Designing a minibinder for a lachesin-like protein from Acropora

Target sequence, which may be one domain of the protein: MPFTLYCLLFGILVFFPETDGANLTWNEPPPTQIVQAALNTVDHFSSTQLHEGTNNANLSWQFDLHALRFTSLAIFFGTTIIAGVGSSGFGPQPGFENQYGIDWISNQNFIRLIIFRVTFEQNGTYTCLVTAGQRTGFVSFRFESIVQVDVVDPALNNIIISSDVNVTAPAELTLNCSADGIPKPTITWVRLPVNTVVTMPLNITGEKDTGSYRCTADNGVGKPLTKDVFVDVQCDSSYG

Starting binder: GRRLFLVILYDLDDDDDVYGTFFIPIDDDNFSIQYVFDFDDRDDGLDVDDLTAEVFERIDGEWVEITLEEFLEKLAQ

In silico complex, binder last:
């Protein structure tokens, strides 16, 4: 075995070169999970919700290069490149100019992806891939921060209410009401026709409590939903 | 199915500066070249003998380095 090869192998063993290799720190977005992807690389995972119909929604990344020299940045939607940053410019990729915008602040290592219109087609995984190298030589490293975007329809739907009910006074009665929506809707009850606010459970004392009760579901997005239920109160003939 | 390559071209004469970064998706028999920056700011007369490359393939969530020759063979398929 050549003496030169021996010296190389011995030098490797003595130094244990699993060192502080290329390191980038992702500062934004804050991760919900960190996964070791490969030697000296760490993938950041995070998630966020965007509402269908939102204009100019933002995703942002910020990082610290430490001793590395910036080479390039690419933003992927799934496996498709939608935007990038290089030595001679930045912006959305050709064909994506009407869908995405880019704000790049190079002295802060900060990039903002602007999604001009959020539709369900923007639901998916957005990856910020930073390529950076040592200050000399032709060696580069790849660092990824991955955001799962869940696009949701915030509009209220599927309002479900208790069936019409017969009850004998006196009684405590709980009516149920729910709706789907994001954020989770607030449920309020009123007694019709005067719209007197009531709370559950109802304290049923007599026939004056017979009538329609309206549930309103509201999450601050779009039009509230309402549904009515009839409560028919009977009194025992001996109840005075 | 879908294959993705990253090519980083370096300019040997410009203090190890990056000449260009290219992403090359191949979807079955179709491929395109995507790049992350504009070449219009490059000097005319760049000599290809002054370029060197790093090439990576995206495999199972990781970037795996391949040789330029391997990459060119895969494009010829």
């Amino acid at each position: 075995m050549p003496f030169t090869l021996y010296c190389l192998l011995f030098g490797i063993l003595v130094f244990f070169p699993e060192t502080d290799g290329a390191n980038l720190t992702w500062n934004e977005p804050p991760p919900t999970q960190i996964v070791q992807a490969a030697l000296n690389t760490v993938d950041h995972f995070s998630s966020t919700q965007l509402h269908e119909g939102t204009n100019n929604a933002n995703l942002s990344w910020q990082f610290d290069l430490h001793a590395l020299r910036f080479t390039s940045l690419a933003i992927f939607f799934g496996t498709t490149i939608i935007a990038g940053v290089g030595s001679s410019g930045f912006g959305p990729q050709p064909g994506f100019e009407n869908q995405y915008g880019i704000d790049w602040i190079s002295n802060q290592n900060f990039i903002r992806l602007i999604i001009f219109r959020v539709t369900f087609e923007q639901n998916g995984t957005y990856t910020c891939l930073v390529t950076a190298g040592q200050r000399t030589g032709f060696v580069s490293f790849r660092f990824e921060s991955i955001v799962q975007v869940d696009v949701v329809d915030p509009a209220l739907n599927n309002i479900i209410i208790s069936s019409d009910v017969n009850v004998t006074a006196p009684a405590e009665l709980t009516l149920n009401c729910s709706a789907d929506g994001i954020p989770k809707p607030t449920i309020t009850w009123v007694r019709l026709p005067v719209n007197t606010v009531v709370t559950m459970p109802l304290n049923i004392t007599g026939e004056k409590d017979t009538g329609s009760y309206r549930c309103t579901a509201d999450n601050g997005v779009g039009k509230p939903l309402t549904k009515d239920v009839f409560v028919d109160v009977q009194c025992d003939s001996s109840y005075g | 199915g879908r294959r993705l390559f990253l090519v980083i071209l370096y300019d040997l004469d410009d203090d190890d500066d990056v000449y260009g970064t290219f992403f090359i998706p191949i979807d079955d028999d179709n491929f395109s070249i995507q790049y992350v920056f504009d070449f219009d700011d490059r000097d005319d007369g760049l000599d290809v003998d002054d370029l060197t490359a790093e090439v990576f393939e995206r495999i199972d969530g990781e970037w795996v380095e391949i040789t330029l020759e391997e990459f060119l063979e895969k494009l010829a398929q």

Every structure described here, and every gain, loss or tie, is a computational estimate rather than a measurement.

1. What is the expected effect of the binder swap F37->L on binding? Essentially none. In this binder loop, phenylalanine rests against target G86, whereas leucine makes a backbone hydrogen bond to target S88. One modest contact seems to replace another, so the starting design remains the template, the design that each candidate is built from and compared with.

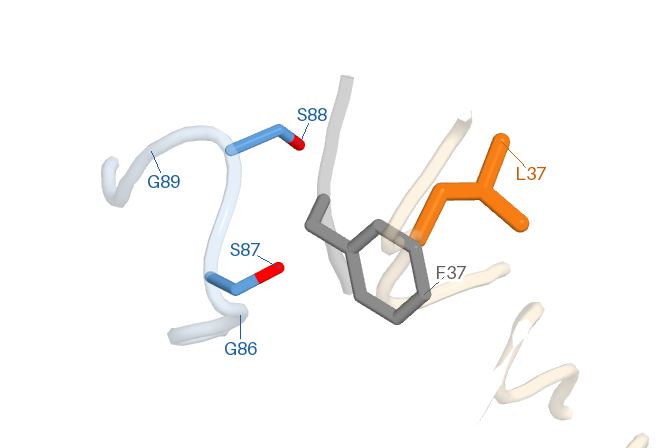
F37->L beside target G86 to G89, with the old side chain in gray, the new one in orange and target residues in blue. Here and below, any dashes link polar atoms that lie close in one sampled model; only those that persist from model to model count as bonds in the text.

2. Would you expect I8->L with F23->K to destabilise the complex? Yes, it is predicted to be far less stable, with no dependable binding pose. Binder I8, on strand 1, only grazes the target, but F23, on strand 2, covers target A74, F76, I81 and L129. Putting a charge on that hydrophobic patch is the likelier cause, though the swaps are not tested apart. Both are dropped.

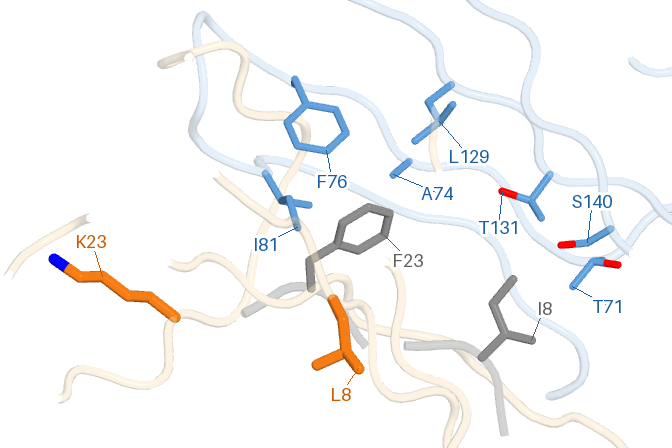
F23->K and I8->L overlaid on the template's pose, near target A74, F76, I81, L129 and T131.

3. Is the candidate with L4->Y and Y10->E an improvement over the template? No, it is a large predicted step backward, and no reliable complex forms. Both positions lie on binder strand 1, where L4 meets target F76 and Y10 meets target F138. Tyrosine may be too bulky for the first site, and glutamate is a poor substitute for a ring at the second. The template stays.

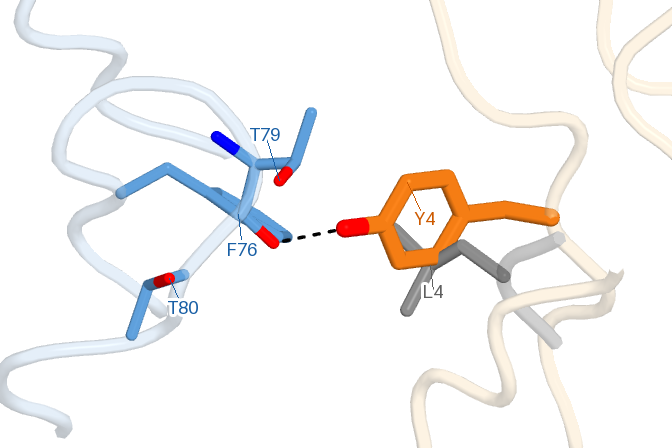
L4->Y with target F76, T79 and T80.

4. How should F37->G with T52->V affect binding? They are expected to enhance it. On binder strand 4, valine keeps threonine's contact with target F138 and offers that ring a more nonpolar partner. Glycine only skims the target stretch around G86, but neighbouring binder D38 now settles against target G89, perhaps because the loop has more room. Either swap could be responsible, and this candidate becomes the template.

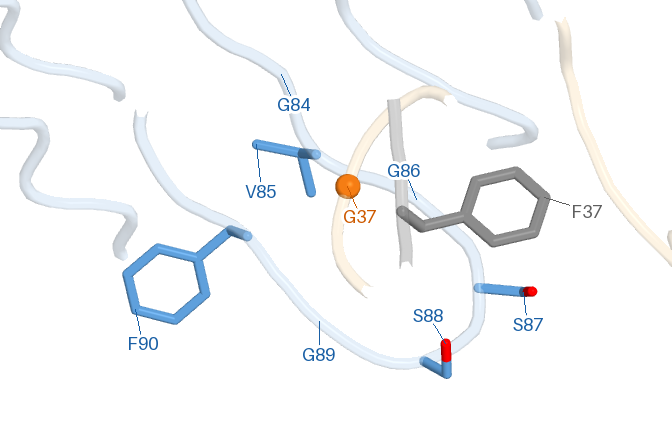
F37->G alongside target G84 to F90.

5. Would Y35->R with G37->F make the complex less stable? Yes, it is likely destabilised. On binder strand 3, arginine keeps the backbone hydrogen bond to target Q93 but loses tyrosine's bond to target S88. The restored phenylalanine lies against target G84, G89, F90, G91 and Q93, while binder D38 loses its contact with target G89. A broader footprint at one position need not help the whole design, and the template is kept.

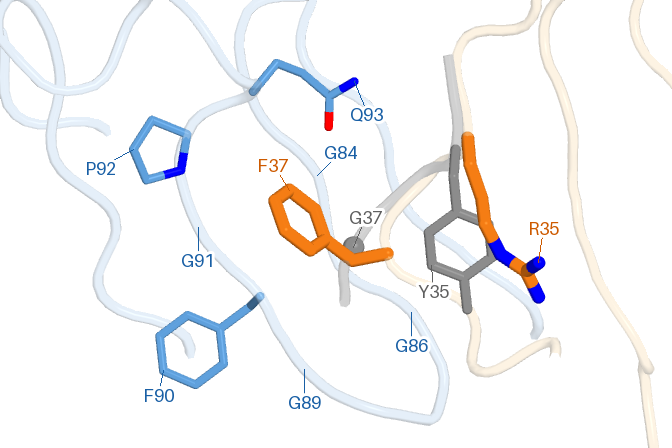
G37->F and Y35->R with target G84, G86 and G89 to Q93.

6. Does L4->Q with L6->V improve on the template? No, the prediction is far worse and gives no trustworthy pose. On binder strand 1, L4 contacts target F76 and L6 lies along target R142. Glutamine puts a polar group against the ring, and the shorter valine may not reach the arginine. Either could undo the fit, and neither is retained.

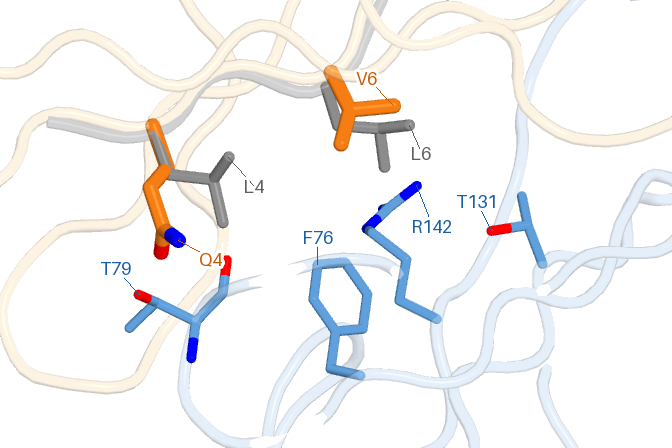
L4->Q and L6->V placed on the template's pose, beside target F76, T79, T131 and R142.

7. What is G37->Q expected to do to binding? Diminish it. Where glycine hardly touches, glutamine rests on target G86 and S87 and hydrogen bonds to S87. Yet binder D38 again loses target G89, suggesting that a side chain at 37 hinders the loop's close approach by more than the new bonds repay. Glycine stays.

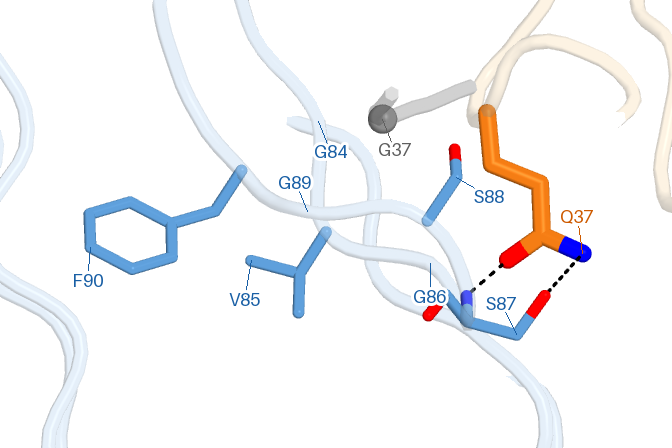
G37->Q next to target G84 to F90.

8. Would you expect E54->K to destabilise the complex? Yes, stability likely falls. Glutamate on binder strand 4 lies against target V139 and hydrogen bonds to target S140, including its backbone. Lysine cannot accept hydrogen bonds with its side chain and merely leans on target F138. Binder R2 gains a bond to target T79, apparently too little to compensate, so the template is unchanged.

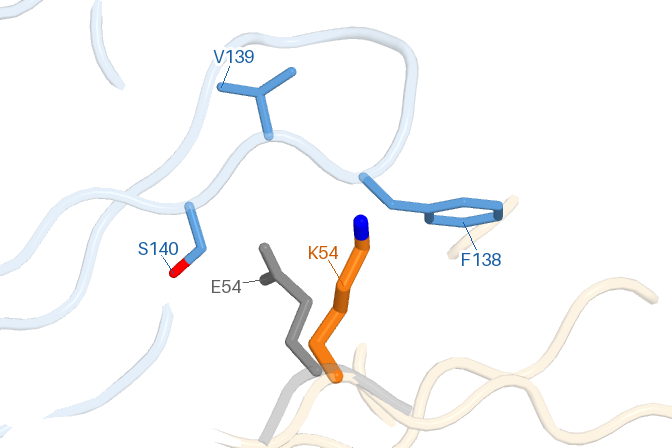
E54->K with target F138, V139 and S140.

9. Is the candidate with L6->E, L12->K and F23->I better than the template? Yes, it is a predicted improvement. Glutamate at 6 keeps leucine's packing against target R142 while adding a salt bridge to it and a hydrogen bond to target T131. Isoleucine at 23 holds target F76 and I81 but gives up A74 and L129, and lysine at loop position 12 largely lets go of target F138. Elsewhere, binder R2 bonds to target T79 and T80, and binder D15 meets target T136. The new charge pair is a plausible cause, but is not isolated. All three swaps enter the template.

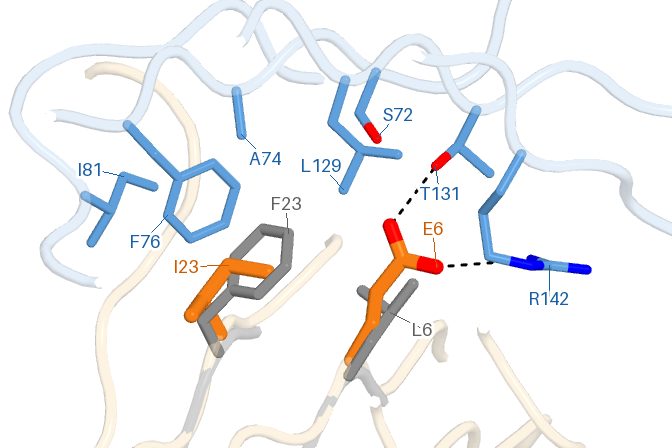
F23->I and L6->E with target A74, F76, I81, L129, T131 and R142.

10. What effect should E6->R with E62->D have on binding? They are expected to diminish it greatly, leaving no credible pose. Binder E62, on strand 5, has no lasting target contact in this template, whereas E6 pairs with target R142 and T131. An arginine there would face another positive charge, so repulsion is the natural suspect. Both swaps are discarded.

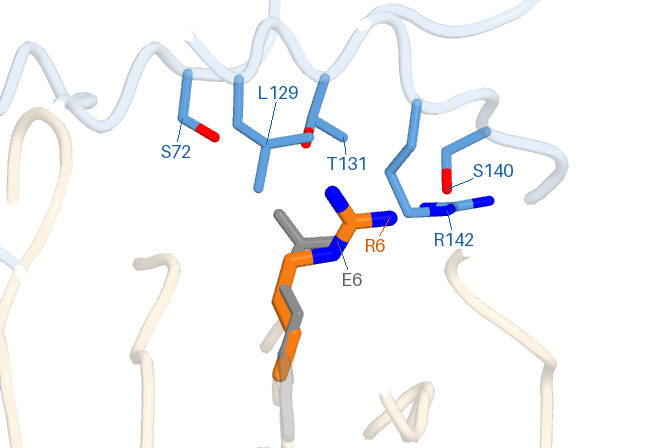
E6->R superimposed on the template's pose, near target S72, L129, T131, S140 and R142.

11. Would Y35->S, F56->R and G61->K together destabilise the complex? Yes, severely in the prediction, which finds no settled arrangement. Binder G61 is a loop residue with no regular target partner, and Y35 bonds to target Q93 through its backbone. F56, on strand 4, lies against target R142, so arginine there may bring like charges together, although the other swaps could also disturb the fold. The template stands.

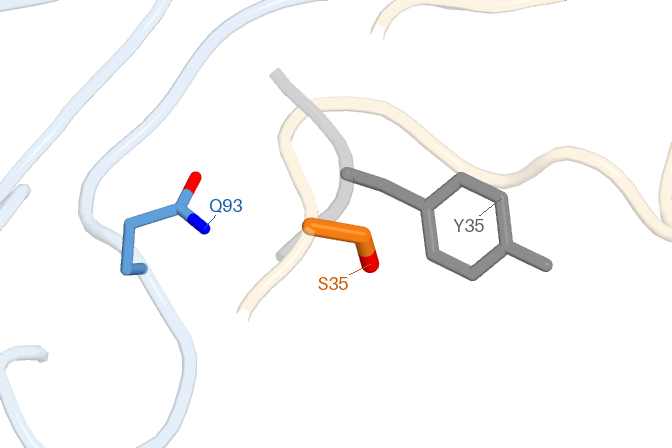
Y35->S overlaid on the template's pose, with target Q93.

12. Do R2->K, K12->Q and Q34->W make a better binder? No, they are a predicted step backward. Lysine at loop position 2 loses arginine's hydrogen bonds to target T79 and T80, while position 12 still only brushes target F138. On strand 3, tryptophan extends glutamine's contact with target I81 to Q93 and P94, but binder D38 loses touch with target F90. The losses seem to outweigh the added surface, and none of the swaps is kept.

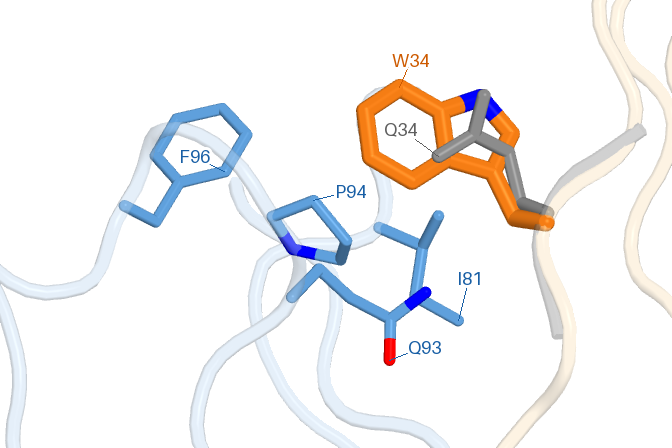
Q34->W with target I81, Q93, P94 and F96.

13. How is binding expected to respond to F39->V with F56->L? It should weaken sharply, with no convincing pose. Binder F39, in a loop, makes no consistent target contact, though it might support the fold. Leucine at 56 removes the flat ring that lies against target R142. Candidate 11 also loses this ring, which hints that it matters without proving it. The template keeps both phenylalanines.

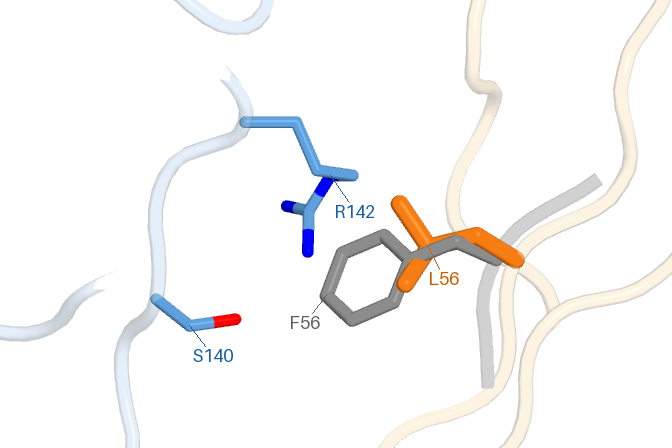
F56->L beside target S140 and R142.

14. Would G37->Q destabilise the complex on the present template? Yes, the predicted loss is large. The pose shifts, and glutamine holds no steady contact where glycine skimmed the target. Binder Y19 and T21 lose hydrogen bonds to target S87 and S72 respectively, and binder V36 leaves target G84. The same swap costs less in candidate 7, so its effect appears to depend on the surrounding sequence. Glycine is retained.

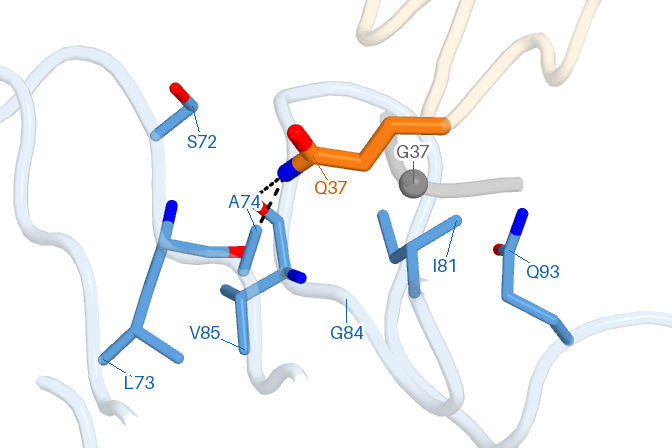
G37->Q with the template laid onto the candidate's pose, showing target S72 to A74, I81, G84, V85 and Q93.

15. Is Y35->L with G61->I an advance on the template? No, it is predicted to be much worse, without a reliable pose. Leucine could in principle keep binder Y35's backbone bond to target Q93, and binder G61 has no steady partner, so the contacts do not explain this. The binder's own shape may need the tyrosine or the loop glycine. Neither swap goes forward.

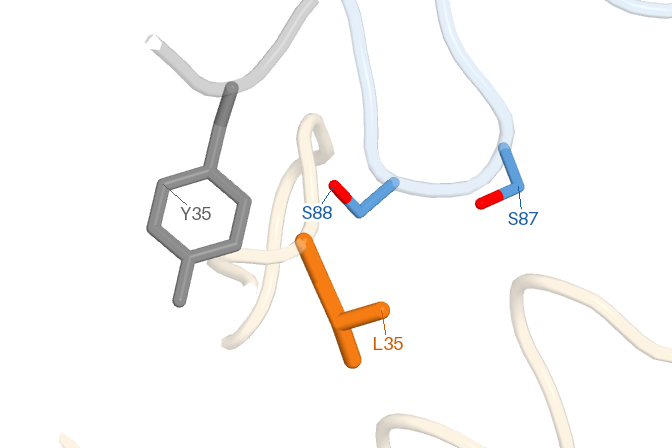
Y35->L placed on the template's pose, near target S87 and S88.

16. What is the expected effect of D15->P? It should enhance binding. In this binder loop, aspartate touches target T136, G137 and F138 and hydrogen bonds to the G137 backbone. Proline keeps the packing on G137 and F138 and makes a backbone hydrogen bond to target R69 instead. Binder W63 also gains a backbone bond to target N40. Proline's ring may stiffen the loop in a suitable shape, and this candidate becomes the template.

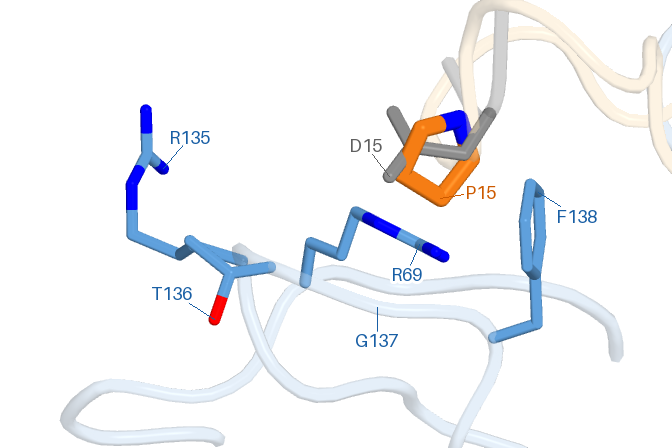
D15->P with target R69 and R135 to F138.

17. Would you expect G1->M to destabilise the complex? No, stability likely stays about the same. Neither residue engages the target from the binder's N-terminus. Elsewhere, binder E62 trades target T41 for A38, binder E54 leaves target F138, and binder W63 loses a backbone bond to target N40, with little apparent net effect. The template is unchanged.

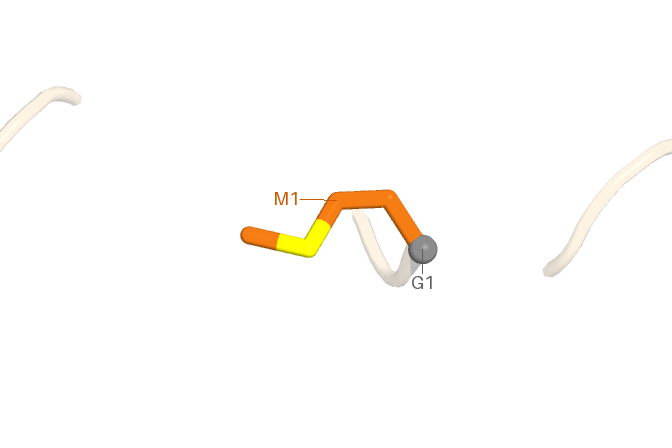
G1->M, with no target residue close enough to be drawn.

18. Does the candidate with Q34->S, G37->Q and E62->K improve on the template? No, it is a predicted step backward. Serine at 34 scarcely reaches target I81, and lysine at 62 loses glutamate's contact with target T41. Glutamine at 37 bonds to target S87, but binder D38 loses its backbone pairing with target G89, echoing candidate 7. Binder T21 and V36 also lose target S72 and A74, while binder R2 and L4 gain packing on target T79. The blame cannot be divided, and the swaps are dropped.

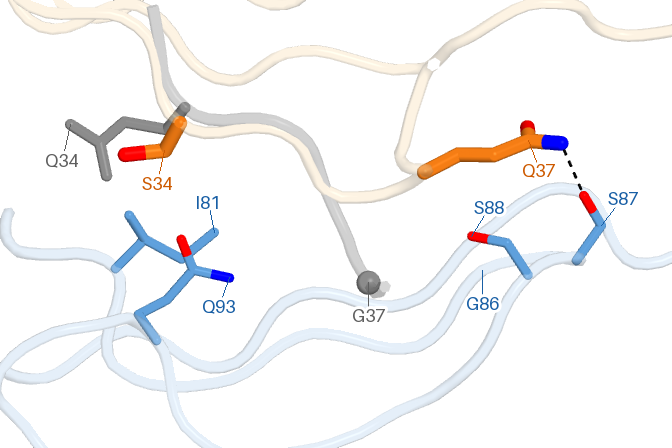
G37->Q and Q34->S with the template laid onto the candidate's pose, near target I81, G86 to S88 and Q93.

The best design overall is candidate 16, which carries L6->E, L12->K, D15->P, F23->I, F37->G and T52->V. It is predicted to bind far better than the starting design, with a confidently modelled interface.

Final binder: GRRLFEVILYDKDDPDDVYGTFIIPIDDDNFSIQYVGDFDDRDDGLDVDDLVAEVFERIDGEWVEITLEEFLEKLAQ

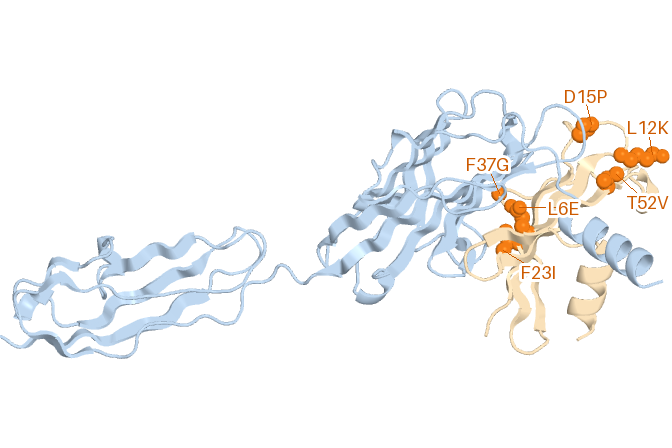
The whole final complex, with the target in pale blue, the binder in pale orange and side chains that differ from the start as orange spheres.

The predictions favor nonpolar side chains over the target's exposed hydrophobic residues: binder L4 and I23 at target F76, I23 also at target I81, and binder Y10, P15 and V52 around target F138. At target R142 they favor an acid at binder position 6, with the rings of binder F56 and W63 alongside. Polar partners complete the interface, with binder E54 bonding to target S140, R2 to target T79 and T80, D16 to target R69, and R58 to target E144, although the last two pairs are never tested by a swap. Beside the target's glycine-rich stretch from G84 to G89, they favor keeping binder Y35 and having glycine at 37, which seems to let binder D38 draw close.

The predictions disfavor lysine at binder position 54 and glutamine at 37, each tested alone. Less certainly, since the evidence comes from combined swaps, they argue against positive charges facing target R142, polar or charged replacements at binder positions 4, 10 and 23, and loss of the ring at 56.